Designing an antibody Fv against a DUF2789 domain-containing protein

A histidine sits on a loop of the target, a DUF2789 domain-containing protein, beside helices rich in acidic side chains. The binder facing this site is an antibody Fv. All structures and binding effects here are model predictions, and experiments might show otherwise.

Target sequence: MDTTPVDLSHLFEQLGLEGQPNAIAQFMATHKLTSQIHFIEAPFWTQAQKSFLTEALEADAQWTELIEQLDTQLRKP

Starting design: VH: QVQLQESGAGLVKPSETLSLTCGVAGGFNRLIPWSWIRQPPGKGLEWIGEIFNGVITNYNPSLKSRVTISVDTSKSQFSLKLSSVTAADTAVYYCARLRASLRGHFYFGYWGQGTLVTVSS VL: DIQMTQSPSILSASVGDRVTITCRASQSISDYLAWYQQKPGKAPTLVIYDADNLASGVPSRFSGTESGTEFTLTISSLQPDDFATYYCQQSYSSVLTFGQGTKLEIK

The predicted pose of the binder on its target:
């Protein structure tokens, strides 16, 4: 039931980003992570976004799987 | 509350592989880096390396050719292998978990108690 | 690699003294700097993170400051529990490095 594209919309909205599928696809196309850099350390996050992501990771809550999926997509060529 | 415990052989022969495992209680999060650090007797701390996302590693360049860090998520464990050891590899070995500040800066917030590994014939 | 150079290597002081320990980075690391305290036979414990933020449970006599690539740990009134070895550590690079340590011992 809970698929990654649907749940990613909510994550993007929590980050203050547009959560529609085409906006998510555009974000992934324009924001890439090189190997060896941690997801939180990406230069394109604002400080507010880093704070949210840090809290989500430390809470080990519903966001962990979604953040892992986003991280994987941002590392694809 | 995260707790870490090192385990493995305390004595390793020269040229063999040092192998340690860190057991994690209180939450195993693959996205945050899990790390190995060592300290030769009477000397300072030396970062060995880290693993996150189960597969992405960063290693100390001085050790990189001999180091493998891996994760077994099903057992809440991560491991260190250091090949071709010499007496210079005698040290207390710590496993550790990075924690991020609200600015996204990492620091070592959780440490194991440490285990001495001696390399001797 | 980012080199972290601590000074002094050994610092002798008395209870009640104000002491400072310095750590210099070989390049700019912003505020990606932590300080750890280590007592013999024990794992290190965090004192300061983000260069100047006091870790939970650490007494307020500890403080951290930065100026350029130079970072300072200060203990304003040294207590017996504070005699230990102190390490700085940068997390700016994906290759983490520690300073070589400063042993703070009783005079």
């Amino acid at each position: 039931m809970d698929t990654t594209p649907v749940d990613l919309s909510h994550l993007f909205e929590q980050l203050g980003l547009e959560g529609q599928p085409n906006a998510i696809a555009q974000f992934m196309a324009t924001h890439k992570l090189t190997s060896q850099i941690h997801f939180i350390e990406a230069p394109f996050w604002t400080q507010a976004q880093k704070s949210f992501l840090t809290e989500a990771l430390e809470a080990d809550a519903q966001w962990t799987e979604l953040i892992e999926q986003l991280d994987t997509q941002l590392r694809k060529p | 509350q995260v707790q870490l415990q090192e385990s493995g052989a305390g004595l390793v022969k020269p040229s063999e592989t040092l192998s340690l495992t860190c057991g994690v209680a209180g939450g195993f999060n693959r996205l945050i880096p899990w790390s190995w650090i060592r300290q030769p007797p009477g000397k300072g701390l030396e970062w060995i390396g880290e693993i996150f996302n189960g597969v992405i590693t960063n290693y100390n360049p001085s050790l990189k050719s001999r180091v493998t860090i891996s994760v077994d998520t099903s057992k809440s464990q991560f491991s260190l292998k250091l090949s071709s050891v010499t007496a210079a590899d005698t040290a207390v070995y710590y496993c550790a978990r990075l924690r991020a500040s609200l600015r996204g800066h990492f620091y070592f917030g959780y440490w194991g108690q440490g285990t001495l590994v001696t390399v001797s014939s | 690699d980012i080199q972290m150079t601590q000074s002094p290597s050994i610092l002798s002081a008395s209870v009640g003294d104000r002491v400072t320990i310095t750590c210099r980075a070989s390049q700019s690391i912003s505020d990606y700097l932590a300080w750890y305290q280590q007592k013999p036979g024990k794992a290190p414990t965090l004192v300061i993170y983000d260069a100047d933020n006091l870790a939970s449970g650490v007494p307020s006599r500890f403080s951290g400051t930065e100026s350029g690539t130079e970072f300072t740990l200060t203990i304003s009134s040294l207590q017996p529990d504070d005699f230990a070895t102190y390490y700085c550590q940068q997390s700016y690079s994906s290759v983490l490095t520690f300073g070589q340590g400063t042993k703070l011992e009783i005079k």

Binder residues carry H: for the heavy chain or L: for the light chain, while target residues, such as that histidine, H38, have no prefix. Numbering is sequential along each chain and follows no antibody scheme. Each round alters the template, the best design so far.

1. Does H:G104I + L:S94T favour binding or disfavour it? It is predicted to disfavour it strongly. In the template, H:G104 in CDR-H3 grazes I40 and T54, and L:S94 in CDR-L3 grazes Q36. The variant has no reliable placement on the target. A branched side chain may crowd the space or restrict the backbone where glycine fits, but neither substitution is tested alone.

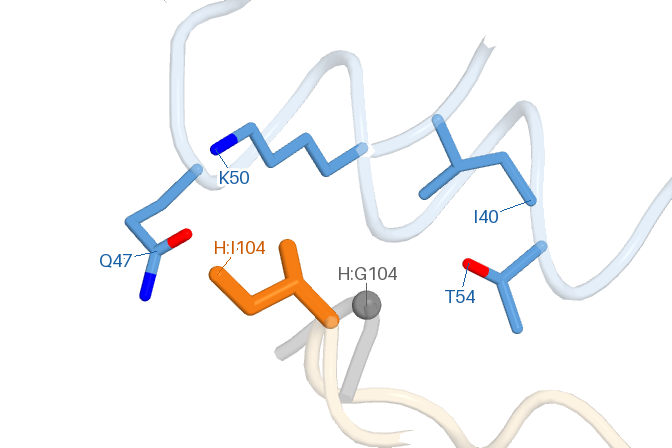
H:G104I, with the old residue in gray, the new side chain in orange and target residues I40, Q47, K50 and T54 in blue. In every panel, a dashed line is a polar contact in that particular model; the text follows the consensus of the predictions, so the two can differ.

2. Can you tell whether H:N58H + H:F106R improves affinity? Predicted affinity drops sharply. H:N58 in CDR-H2 normally hydrogen-bonds to both the backbone and side chain of Q36, while H:F106 in CDR-H3 rests against H38 and E41. No dependable complex emerges, perhaps because two contacts with the same target loop are disturbed together.

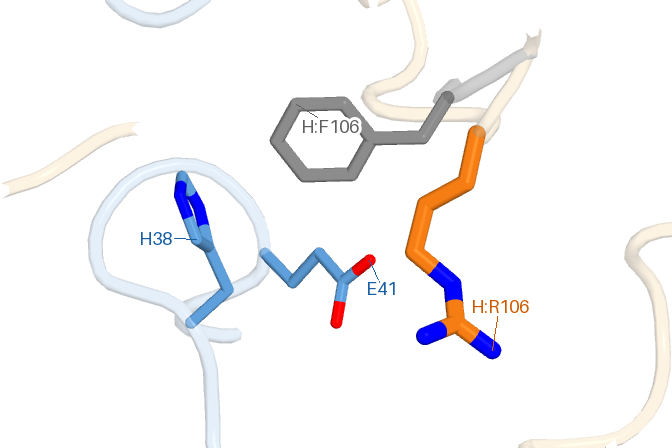
H:F106R beside target H38 and E41.

3. Is the H:N53G + H:F106L variant a weaker or stronger partner? Weaker, the prediction suggests. H:L106 keeps the contacts with H38 and E41, but glycine cannot make the hydrogen bond from H:N53 in CDR-H2 to D71. H38 also trades its bond to the H:L31 backbone for one to H:E50. Losing the D71 bond plausibly contributes to the decline.

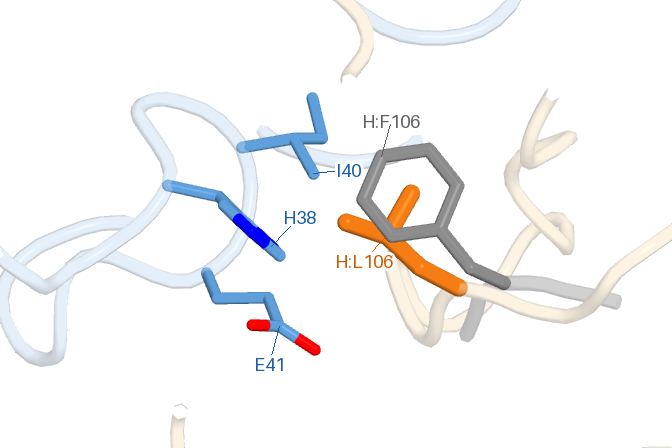
H:F106L with target H38, I40 and E41.

4. Would H:I32L + H:I56S compromise the binder's hold? Yes, the modelled hold loosens. H:I32 in CDR-H1 lies against L57, and H:I56 in CDR-H2 against Q36 and R75. The variant sits differently, with H:L32 meeting E65, E68 and Q69, and H:S56 just reaching P77. Serine may be too small to supply the packing that steadies the original orientation.

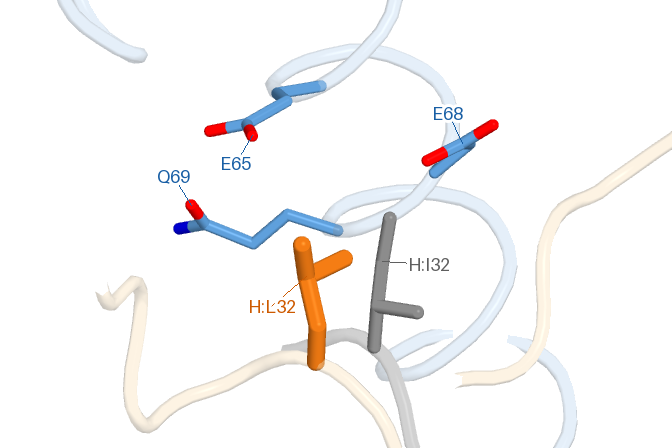
H:I32L near target E65, E68 and Q69, with the old binder laid onto the new pose.

5. If we make H:N58Y + H:F106R, do we lose affinity? Yes, computed affinity falls steeply. As in round 2, the residues serving Q36, H38 and E41 are replaced and no convincing arrangement results. Both variants share H:R106, but both also put a ring in place of H:N58, so either position could be responsible.

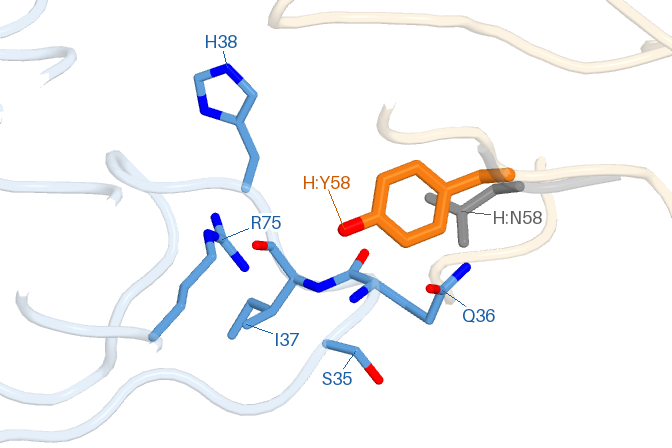
H:N58Y near target S35, Q36, I37, H38 and R75, with the variant laid onto the earlier design's pose.

6. Does H:L98S + H:Y107F favour binding or disfavour it? It is predicted to favour it, and both substitutions enter the template. Neither CDR-H3 position keeps a steady contact with the target before or after, so contacts do not explain the gain. An effect on the loop's shape is possible.

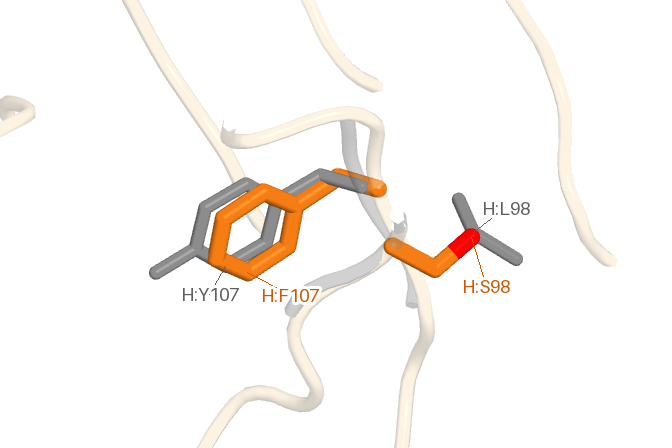
H:L98S + H:Y107F, with no target residue close enough to draw.

7. Could you say whether H:N29T + H:R103S improves affinity? Modelled affinity drops a long way. H:N29 in CDR-H1 hydrogen-bonds to the L57 backbone, whereas threonine bonds to E68. Its neighbour H:R30 moves its salt bridge from E68 to D71, H:N53 loses D71, and H:I56 leaves R75. Position H:103 in CDR-H3 only skims Q47 and K50 either way, so the rearrangement around CDR-H1 seems the likelier cause.

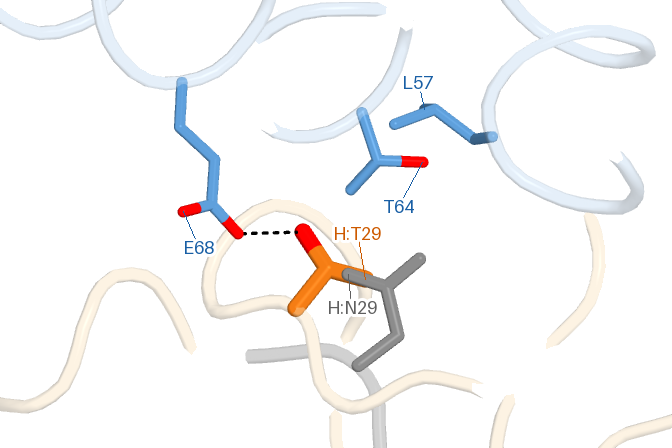
H:N29T with target L57, T64 and E68.

8. Is the H:N29R + H:A100F variant a weaker or stronger partner? Stronger, by prediction, and it becomes the template. H:R29 keeps the bond to the L57 backbone and adds packing and a salt bridge with D60. In CDR-H3, where alanine only brushes I40, T54 and E58, H:F100 presses against H38, I40 and E41, taking over H38 and E41 from H:F106. H:R99 gains a salt bridge to E58, while H:R30 loses its own to E68. Charge pairing and fuller packing could both help, though their shares cannot be separated.

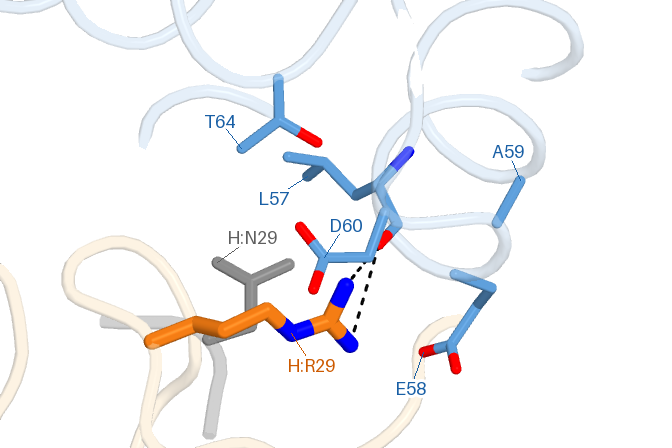
H:N29R with target L57, E58, A59, D60 and T64.

9. Would H:L31Y + H:G104F compromise the hold? Yes, it is expected to do so severely, leaving no trustworthy pose. H:L31 in CDR-H1 nestles among L57, I67, E68 and D71 while its backbone bonds to H38, and tyrosine may be too bulky there. H:G104, which skims I40, also gains a large side chain, as in round 1, so crowding is plausible at either place.

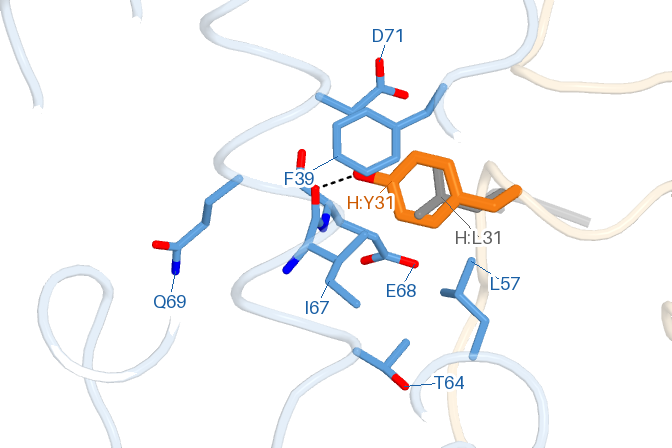
H:L31Y among target F39, L57, T64, I67, E68, Q69 and D71.

10. If we make H:N53R + H:L102I, do we lose affinity? Yes, predicted affinity falls heavily. In the template, H:N53 bonds to D71, and H:L102 in CDR-H3 lies against S51 and E55 while its backbone bonds to Q47 and S51. Arginine is much longer than asparagine, and isoleucine branches nearer the backbone than leucine. Either might disturb the fit, but there is no reliable complex to show how.

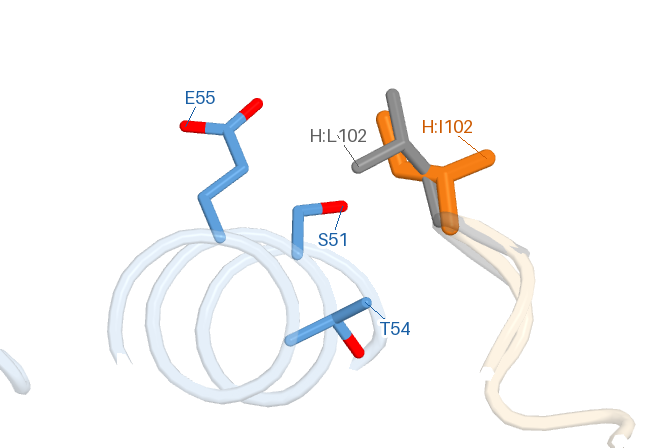
H:L102I beside target S51, T54 and E55.

11. Does H:R29N + L:S94Y favour binding or disfavour it? The prediction is strongly unfavourable. L:Y94 gains packing and a hydrogen bond with Q36, but H:N29 gives up both the D60 salt bridge and the L57 backbone bond. The backbone bonds from H:L31 to H38 and from H:T57 to Q36 also vanish. Removing the arginine probably costs more than the new contacts repay.

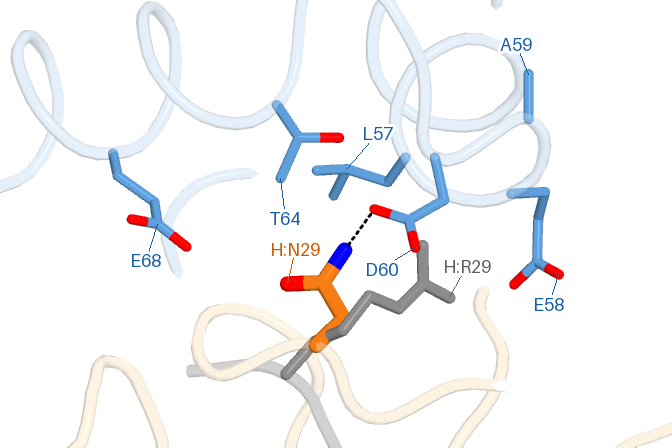
H:R29N with target L57, E58, A59, D60, T64 and E68.

12. Can you tell whether H:N53Q + H:T57I improves affinity? Computed affinity drops greatly. H:Q53 bonds to both D71 and R75, but farther along CDR-H2, H:I57 lacks threonine's backbone bond to Q36, and H:N58 loses a bond to Q36 too. An extra bond to the helix apparently cannot offset a looser attachment to the loop.

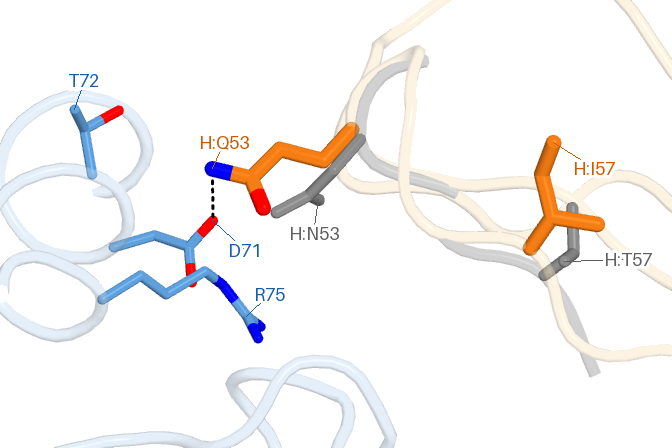
H:N53Q + H:T57I with target D71, T72 and R75.

13. Is the H:F52L + H:F100E variant a weaker or stronger partner? Far weaker, as modelled, with no well-defined pose. H:F52 in CDR-H2 covers I37 and H38, and H:F100 covers H38, I40 and E41. The histidine thus loses two aromatic neighbours at once, and the new glutamate may also be repelled by E41 and E58.

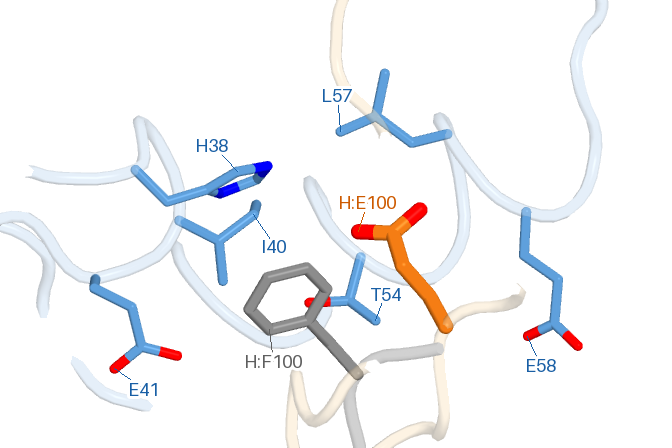
H:F100E among target H38, I40, E41, T54, L57 and E58.

14. Would H:I32L + L:S94Y compromise the hold? No, the predicted hold tightens, and the template takes both. H:I32 has no lasting contact by this stage, whereas leucine reaches L57. L:Y94 leans on Q36, which serine does not steadily touch. H:R30 regains E68, although H:R29 loses its L57 backbone bond and H:L31 leaves I67 and D71. Each substitution has appeared in a losing pair, which suggests that their partners, H:I56S in round 4 and H:R29N in round 11, drive those losses.

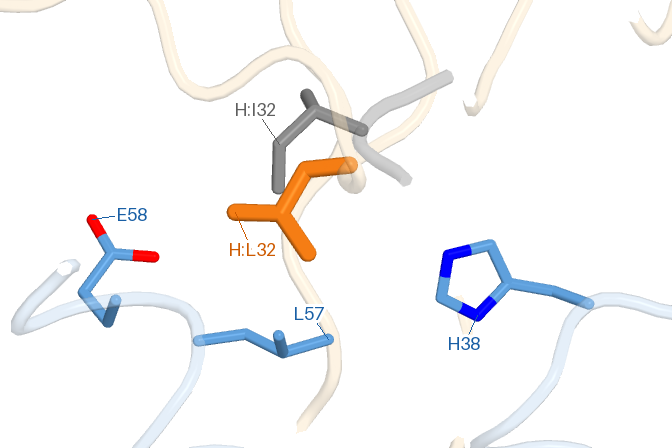
H:I32L with target H38, L57 and E58.

15. If we make H:N53R + H:L102I on this template, do we lose affinity? Yes, predicted affinity falls, though less than in round 10. H:I102 keeps the backbone bonds to Q47 and S51 but no longer rests on E55. H:R53 replaces the single D71 hydrogen bond with salt bridges to E68 and D71 and a bond to T72. It also brings its positive charge close to R75, which may outweigh those gains.

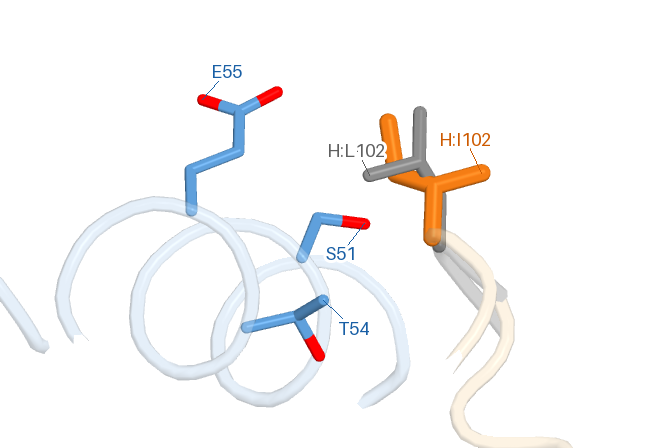
H:L102I with target S51, T54 and E55.

16. Does H:N53R + L:V95P favour binding or disfavour it? It is computed to disfavour it. Position L:95 in CDR-L3 makes no steady target contact as either residue. H:R53 again pairs with D71 and bonds to T72 while close to R75, and packing is lost between L:Y94 and Q36 and between H:R29 and E58. Charge repulsion could contribute, as could proline reshaping the loop beside L:Y94.

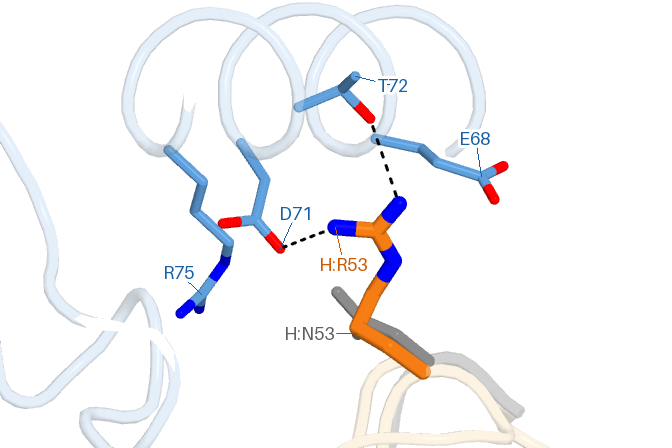
H:N53R among target E68, D71, T72 and R75.

17. Could you say whether H:N53R + H:H105N improves affinity? Predicted affinity drops. Neither residue at H:105 in CDR-H3 engages the target steadily. H:R53 repeats its contacts from round 15, while H:R29 loses packing on E58 and H:L102 on S51. Arginine at H:53 has now lost alongside three different partners, which implicates it and its nearness to R75, although it is never tested alone.

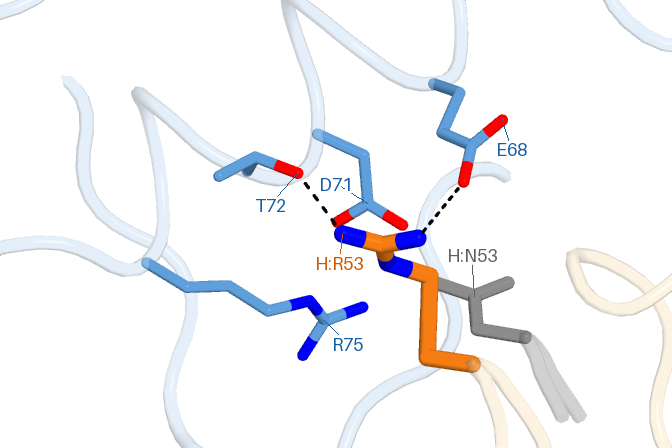
H:N53R beside target E68, D71, T72 and R75.

The best design is the template from round 14, carrying H:N29R + H:I32L + H:L98S + H:A100F + H:Y107F + L:S94Y. It is predicted to be far better than the starting design, with moderate confidence in its modelled interface.

Final design: VH: QVQLQESGAGLVKPSETLSLTCGVAGGFRRLLPWSWIRQPPGKGLEWIGEIFNGVITNYNPSLKSRVTISVDTSKSQFSLKLSSVTAADTAVYYCARSRFSLRGHFFFGYWGQGTLVTVSS VL: DIQMTQSPSILSASVGDRVTITCRASQSISDYLAWYQQKPGKAPTLVIYDADNLASGVPSRFSGTESGTEFTLTISSLQPDDFATYYCQQSYSYVLTFGQGTKLEIK

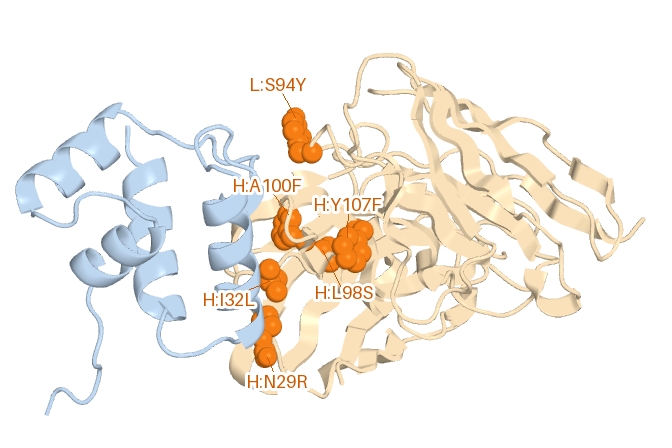
The whole final complex, with the target in pale blue, the binder in pale orange and side chains that differ from the start as orange spheres.

Against this target, the predictions favour nonpolar packing around H38 and L57. The aromatic H:F52 and H:F100 join H:P33 around the histidine, and leucines at H:31 and H:32 meet L57. The acidic surroundings suit arginines: H:R29 beside E58 and D60, H:R30 paired with E68, and H:R97 with E58. Elsewhere, the favoured design holds Q36 with H:N58 and L:Y94, lays H:I56 against R75 and H:L102 along S51 and E55, and offers D71 the short, neutral amide of H:N53.

Because substitutions come in pairs, the cautions are inferences. The predictions argue against bulk at H:104, a large ring at H:31 or H:58, an acid at H:100, arginine at H:106, shortening H:R29 or H:I56, and loosening the attachment to Q36. They favour positive charge near D60, but not at H:53, where reaching D71 also means approaching R75.